Single and paired edits to a minibinder against TsaE

The target was TsaE from Desulfovibrionales, a protein involved in making the tRNA modification threonylcarbamoyladenosine. The binding site comprised an exposed strand, the loops on either side of it and a neighbouring helical stretch.

Target sequence: MDRELRLADAAATLALGRALAKALTRESLPPALLLQGDLGAGKTTLVRGLVGSLPGSDQAEVSSPSFNICNLYPTTPPVAHCDLYRLEGMGPDDALLELLEDRTMLVVIEWAQFLDRKLWPDEALELSWFPTSAGRGLIIRTRGRTAREMLGSLAHELDHISNNPTGLQ

Starting binder, an 84-residue minibinder: MRSRSRRRFRYFLQVYPDPDDPDRFRVQVVIRGGSVYFYVSRDGTLELIESEGATPEEVEEILEELREFIERYGAKLFYRFLRR

Co-folded model of the target and the binder:
Amino acid sequence: MDRELRLADAAATLALGRALAKALTRESLPPALLLQGDLGAGKTTLVRGLVGSLPGSDQAEVSSPSFNICNLYPTTPPVAHCDLYRLEGMGPDDALLELLEDRTMLVVIEWAQFLDRKLWPDEALELSWFPTSAGRGLIIRTRGRTAREMLGSLAHELDHISNNPTGLQ
Amino acid sequence: MRSRSRRRFRYFLQVYPDPDDPDRFRVQVVIRGGSVYFYVSRDGTLELIESEGATPEEVEEILEELREFIERYGAKLFYRFLRR
């Protein structure tokens, strides 16, 4: 099941991150976030919104991760933030695969298109950015029952983010 | 007391295996403008390796933050980064 959004600016992207954090923290086994899009699309901005809304955010510095090295943010729950940009043409290592199965953290993967889809977690929200004439478009797809039900429960809030992020500018 | 009780800095952690000792791992605490490196043993014991770009006061605050993080989540949280 797909959901399309318009993200007019960085504030809308931050708001989406906050909405996802709220939904994800209600789950005992939260879906992974798989972020797919080009440089500058807004992936790290989304992570800032997500991490910034968690307990412990005043101690967390969100930054783009290094190749094959995940950043671990000291929030509750902890957030593991990975960037697979240099994985193209290579297989993931065992540490990454173990992380993808870990349900004790919120797992966020940038450049997830470089991970073979057969290795994607069973429960995931797939976020794919595309350019538009006036900002960014975003398609959200789900893998698994928990992710599907979560996206359905967010429909009203996602409509607000898409339609009214900046109001009367 | 508020001005001295807690340094308000932001950080993230990066975890590396220790090639010389399978019973411990290295944690890099990345802050703005520097890093502080620790050995972490399986029982949560910390040992400072070195610091880069951090003042002695920042190192002390980072040590306390890392100690609290390990106390809250356990050193087991990091095992995912050490598997081979």

All structures and effects on binding reported here came from computation, not experiment. In the starting model, the binder's first strand ran along target residues Gln59 to Glu61 and Ile69 to Pro74, while its first helix lay across the Pro74 to Pro78 loop and reached Glu98 and Asp102. Each trial was compared with the best design up to that point, called the parent.

Trial 1 made the edit R26I in the binder's second strand, where Arg26 had no steady contact with the target. The variant was predicted to be far less able to bind. It could not be placed on the target with confidence. The contacts did not explain this, although the arginine may have supported the binder's own fold.

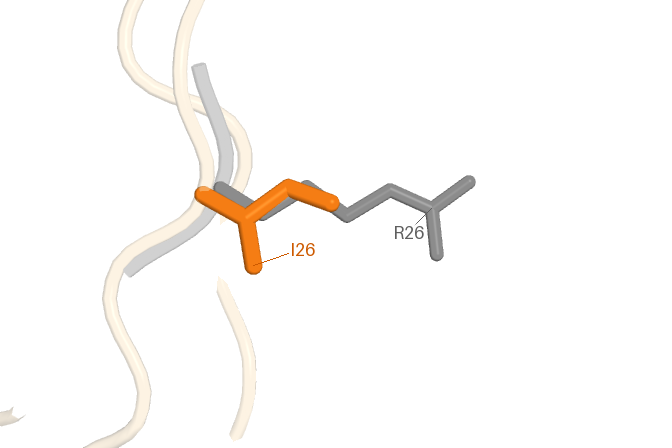
R26I laid onto the parent's pose, with the old side chain gray and the new one orange; target residues, blue in these close-ups, are too distant to appear here. Dashes in these pictures mark polar contacts in a single prediction; the text follows the consensus of the predictions, so the two can differ.

Trial 2 introduced Y11L in the first strand. Binder Tyr11 formed backbone hydrogen bonds with target Gln59 and Glu61 and rested against Pro74. The edit severely compromised predicted affinity, and no reliable binding pose emerged. Leucine can make the same backbone bonds, so the likelier loss was the flat aromatic ring, a shape that stacks well against proline.

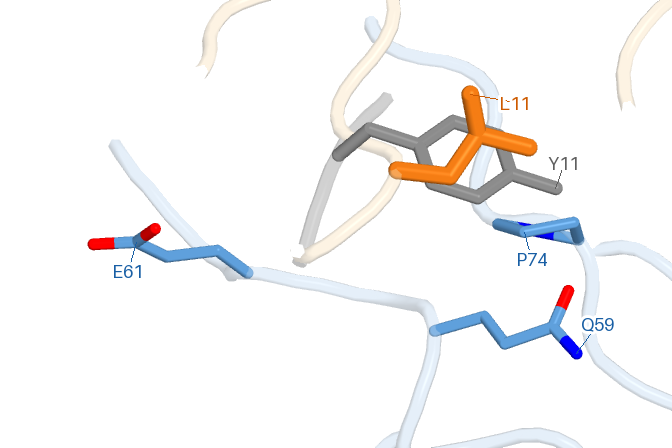
Y11L with target Gln59, Glu61 and Pro74.

Trial 3 tested Q14Y, further along the same strand. Binder Gln14 lay against target Ile69 and hydrogen bonded to Asn71. The variant was computed to perform worse than the parent, and its placement was uncertain. A rigid tyrosine ring may have been too bulky to reproduce the flexible amide's contact with Asn71.

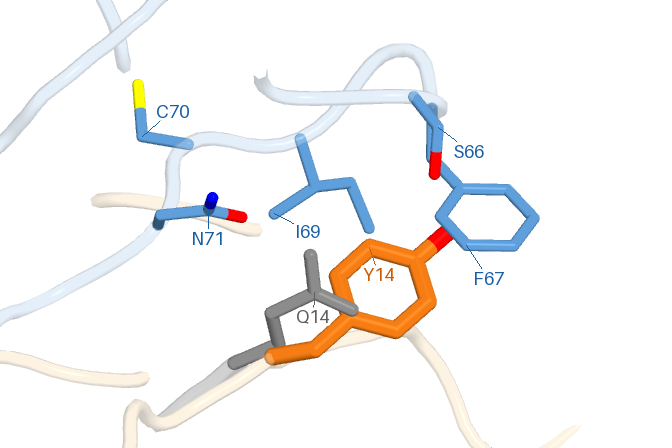
Q14Y with target Ser66, Phe67, Ile69, Cys70 and Asn71.

Trial 4 placed E65Q in the first helix, where binder Glu65 only grazed target Gln59. The binder bearing this edit was predicted to stick far better than the parent, and it became the new parent. Gln65 likewise only brushed Gln59, while binder Arg83 left target Glu98 for a salt bridge with Asp93. These changes did not clearly account for so large a gain. Removing a negative charge near a target loop carrying Asp58 and Glu61 may have eased repulsion.

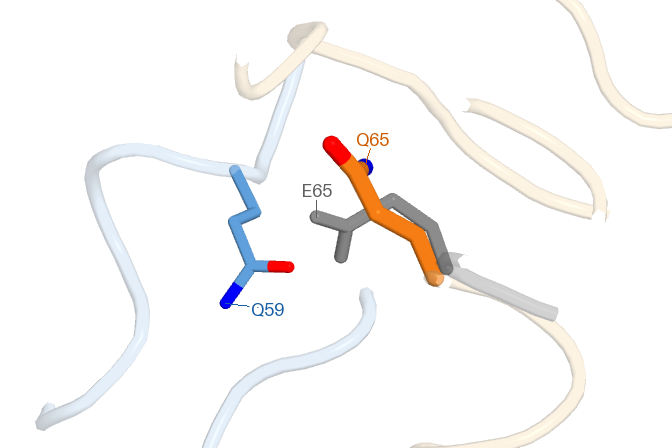
E65Q with target Gln59.

Trial 5 made F9L in the loop before the first strand, where binder Phe9 had marginal contact with target Gln59. The modelled association was stronger than in the parent, and the edit was carried forward. Leu9 lightly touched Asp58 and Gln59. Its neighbour, binder Arg10, gained contact with target Asp58 but lost a salt bridge to Glu61. The smaller side chain perhaps let the loop settle differently.

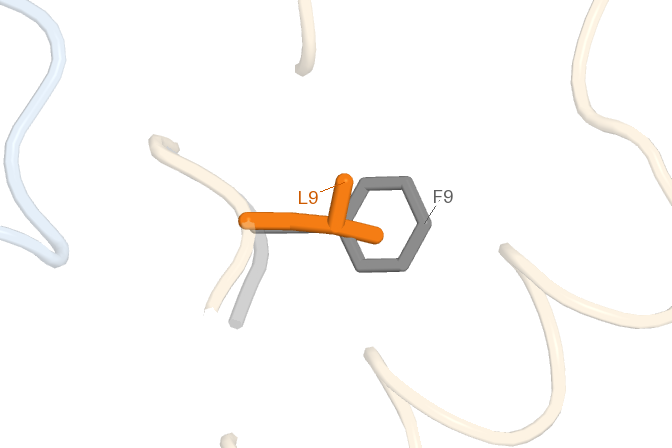
F9L, with no target residue near enough to be drawn.

Trial 6 introduced Y11F, removing the hydroxyl from the binder tyrosine that paired with target Gln59 and Glu61 and lay on Pro74. The variant was expected to bind about as well as the parent, which was retained. Phe11 kept those interactions and also packed against Gln59, though binder Phe12 lost contact with Glu61. Together with Y11L, this suggested that the ring mattered and the hydroxyl did not.

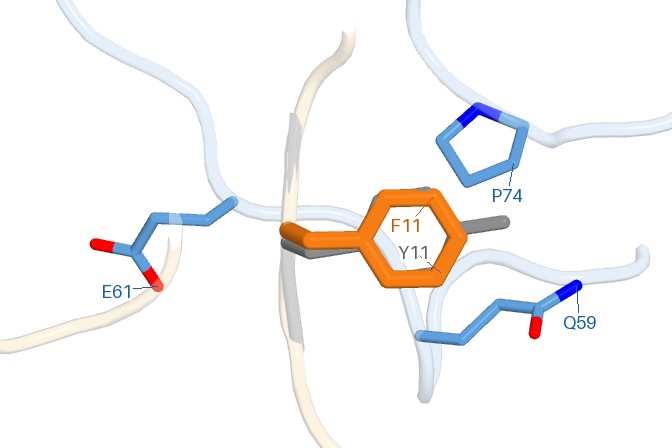
Y11F with target Gln59, Glu61 and Pro74.

Trial 7 combined Y11P with E50G. Binder Tyr11 made backbone bonds to target Gln59 and Glu61, whereas Glu50, in the fourth strand, had no consistent target contact. The pair sharply reduced predicted affinity and left no dependable pose. Proline lacks both an aromatic ring and a backbone amide hydrogen, so it probably disrupted the pairing. Glycine can also destabilize a strand, however, and the two effects were not separated.

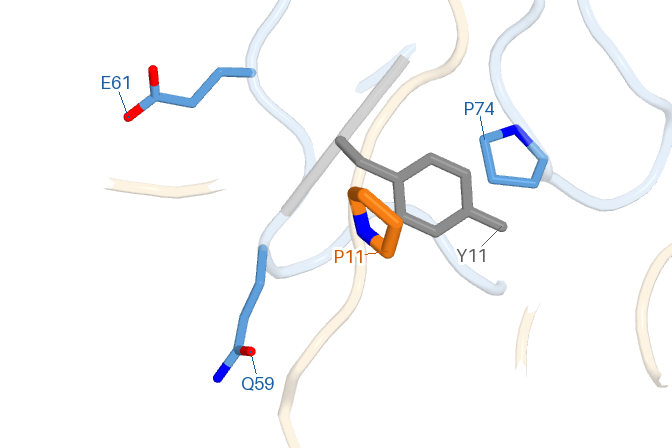
Y11P with target Gln59, Glu61 and Pro74.

Trial 8 paired F12S with Q14S. Binder Phe12 covered target Glu61, Ser63, Asn71 and Tyr73, and Gln14 contacted Ile69 and Asn71. This variant performed far worse than the parent in the prediction. Ser12 reached only Tyr73, and Ser14 kept the hydrogen bond to Asn71 but no longer met Ile69. Binder Phe69 also lost contact with target Leu72. The short side chains probably left too much surface uncovered, though neither edit could be blamed alone.

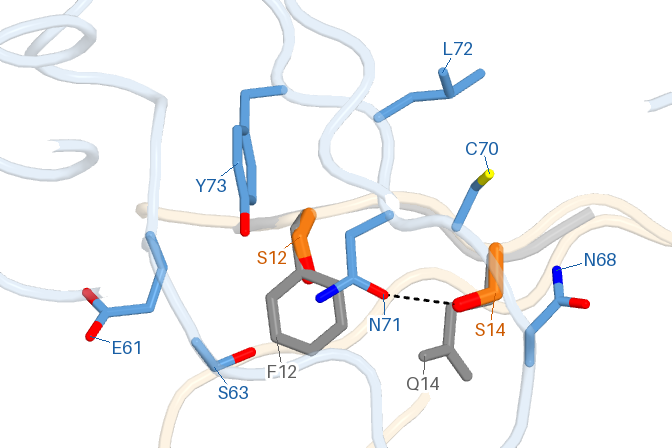
F12S and Q14S with target Glu61, Ser63, Asn68, Cys70, Asn71, Leu72 and Tyr73.

Trial 9 tested F69W in the first helix, where binder Phe69 sat against target Leu72, Pro74 and Pro78. The variant was predicted to stick far less well than the parent. Trp69 kept those contacts and added Tyr73, so lost contacts were not the explanation. The larger indole may have fitted poorly between the helix and the target.

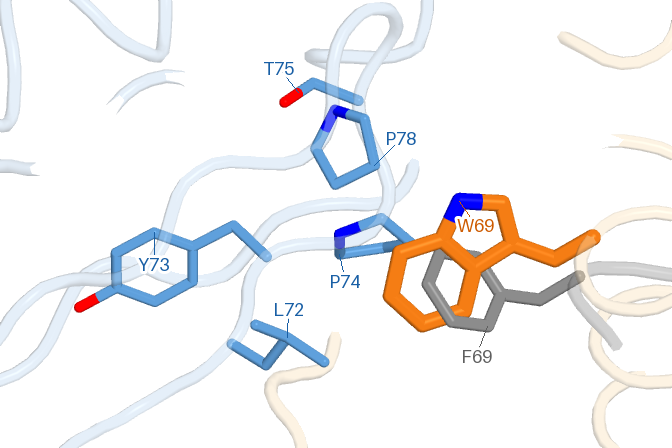
F69W with target Leu72, Tyr73, Pro74, Thr75 and Pro78.

Trial 10 combined Y79R and R80I near the end of that helix. Binder Tyr79 scarcely reached target Glu98. Arg80 lay against Leu99, formed a salt bridge with Asp102 and hydrogen bonded to Thr104. The computed association was stronger than in the parent, and both edits were carried forward.

Arg79 took over the salt bridge with target Asp102, and Ile80 packed against Ala95, Glu98 and Leu99. Binder Lys76 now hydrogen bonded to Thr104, Phe81 reached Ala95, and Tyr11 met Gln59. In exchange, binder Phe69 lost target Leu72, and Leu77 lost Pro78 and Met105. The pair appeared to put a nonpolar side chain on a partly hydrophobic patch while preserving the charge pairing, but neither edit was tested alone.

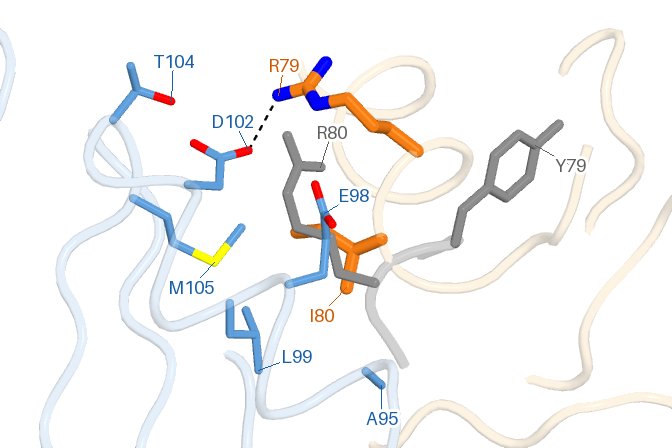
Y79R and R80I with target Ala95, Glu98, Leu99, Asp102, Thr104 and Met105.

Trial 11 applied F69W to this new parent, in which binder Phe69 touched target Pro74 and Pro78. The variant was predicted to be less able to bind. Trp69 held both prolines and hydrogen bonded to the backbone of Thr75. Binder Tyr73 gained packing against target Thr76, while Phe12 lost Glu61. The added hydrogen bond apparently did not offset the cost of accommodating the larger ring.

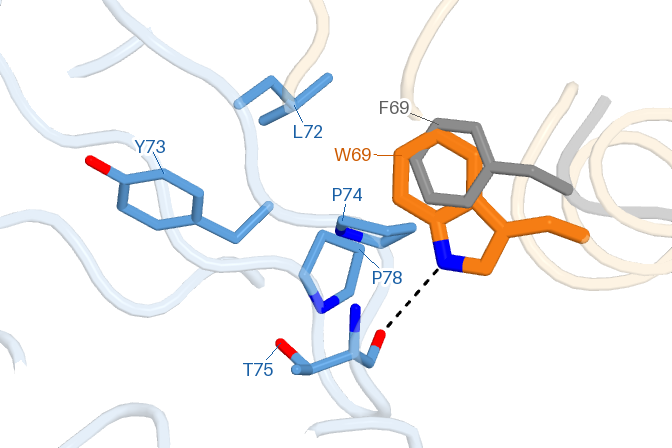
F69W with target Leu72, Tyr73, Pro74, Thr75 and Pro78.

Trial 12 combined V29A with F69W. Binder Val29, in the second strand, made no lasting target contact, and Phe69 lay on Pro74 and Pro78. Predicted affinity fell steeply. Trp69 made the same contacts as in trial 11, and Ala29 stayed clear of the target. Binder Lys76 gained contact with target Asp102, but Leu13 lost its packing against Leu72. The drop exceeded that for F69W alone, suggesting that Val29 helped support the binder's sheet.

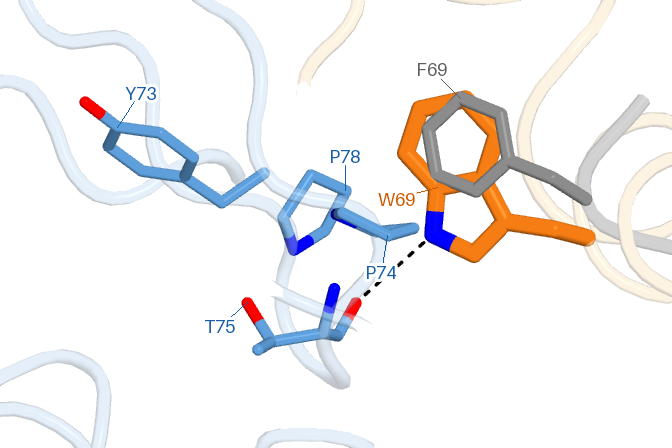
F69W with target Tyr73, Pro74, Thr75 and Pro78.

Trial 13 made R10W just before the first strand. Binder Arg10 lay along target Asp58 to Glu61 and hydrogen bonded to the backbone of Ser57 and Ala60. The variant was computed to perform far worse than the parent, with no trustworthy pose. Arginine offers several hydrogen bond donors and a positive charge suited to this acidic loop, and tryptophan probably could not replace either feature.

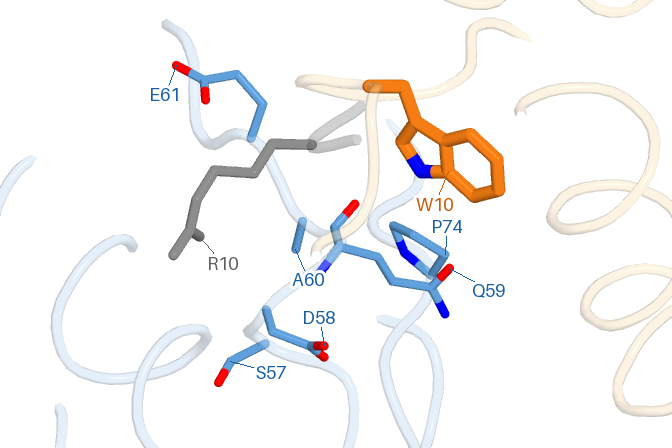
R10W laid onto the parent's pose, with target Ser57, Asp58, Gln59, Ala60, Glu61 and Pro74.

Trial 14 paired Y11F with F69W. Binder Tyr11 contacted target Gln59, Glu61 and Pro74, and Phe69 touched Pro74 and Pro78. The double variant was expected to stick less well than the parent. Phe11 kept the backbone bonds and Pro74 but no longer packed against Gln59, and Trp69 again bonded to Thr75. Binder Arg8 gained a salt bridge with target Asp58, while Phe12 lost Glu61. The result resembled trial 11, pointing to the tryptophan as the likely cause.

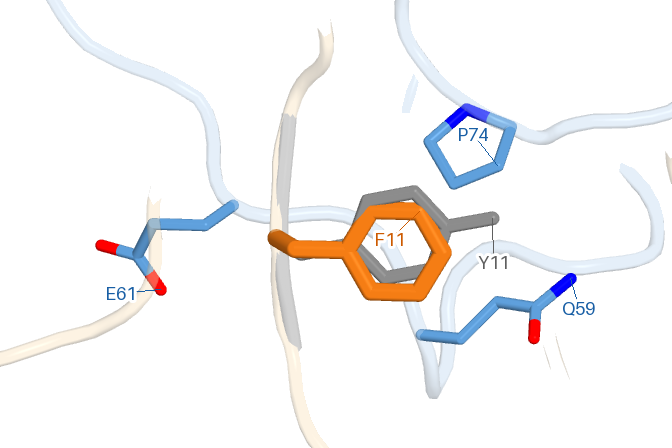
Y11F with target Gln59, Glu61 and Pro74.

Trial 15 tested Y11F alone on the same parent, where binder Tyr11 paired with target Gln59 and Glu61 and packed against Gln59 and Pro74. The modelled association was about as strong as in the parent, and the edit was not adopted. Phe11 reproduced the tyrosine's contacts, although binder Phe12 again lost Glu61. The hydroxyl once more seemed dispensable.

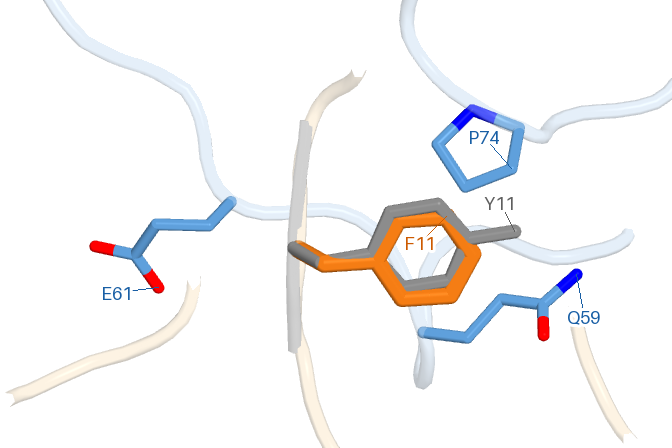
Y11F with target Gln59, Glu61 and Pro74.

Trial 16 introduced R32A in a binder loop, where Arg32 did not regularly touch the target. The variant was predicted to be about as able to bind as the parent, which was kept. Ala32 also stayed off the target, consistent with a position that contributed little to the interface.

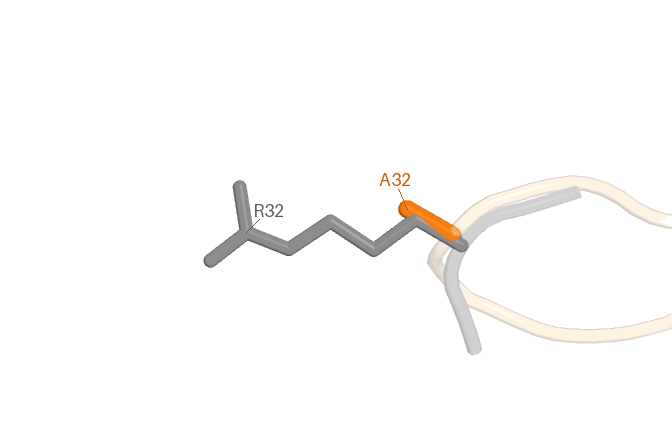
R32A, with no target residue close enough to be shown.

The best design overall came from trial 10 and carried F9L, E65Q, Y79R and R80I. It was predicted to bind far better than the starting design, with a confidently modelled interface. In that model, binder Arg8 and Gln65 hydrogen bonded to target Gln59, and binder Arg72 and Tyr73 to target Thr76.

Final binder: MRSRSRRRLRYFLQVYPDPDDPDRFRVQVVIRGGSVYFYVSRDGTLELIESEGATPEEVEEILEQLREFIERYGAKLFRIFLRR

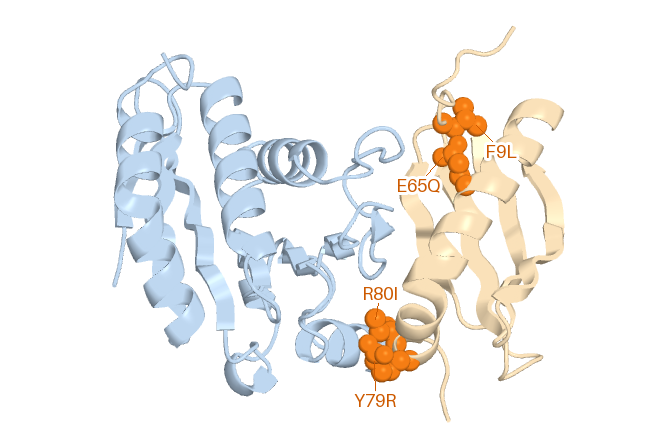
The final complex, with the target pale blue, the binder pale orange and the side chains that differ from the start as orange spheres.

For this target, the predictions favored an interface carried by binder positions 10 to 14 and one face of the first helix. Position 10 suited arginine against the acidic target loop. Position 11 called for tyrosine or phenylalanine over target Pro74, with its backbone free to pair with Gln59 and Glu61. Binder Leu13 paired with target Leu72, flanked by Phe12 and Gln14, which together covered the surface around target Asn71. On the helix, the models preferred neutral glutamine at 65, phenylalanine at 69, and arginine at 79 together with isoleucine at 80, facing target Asp102 and the Ala95 and Leu99 patch, respectively. Leucine was preferred to phenylalanine at binder position 9.

The predictions disfavored tryptophan at 10 or 69, loss of the ring at 11, tyrosine at 14, and serines at both 12 and 14. They also argued against assuming that binder strand residues away from the interface, such as Arg26 and Val29, can be changed freely.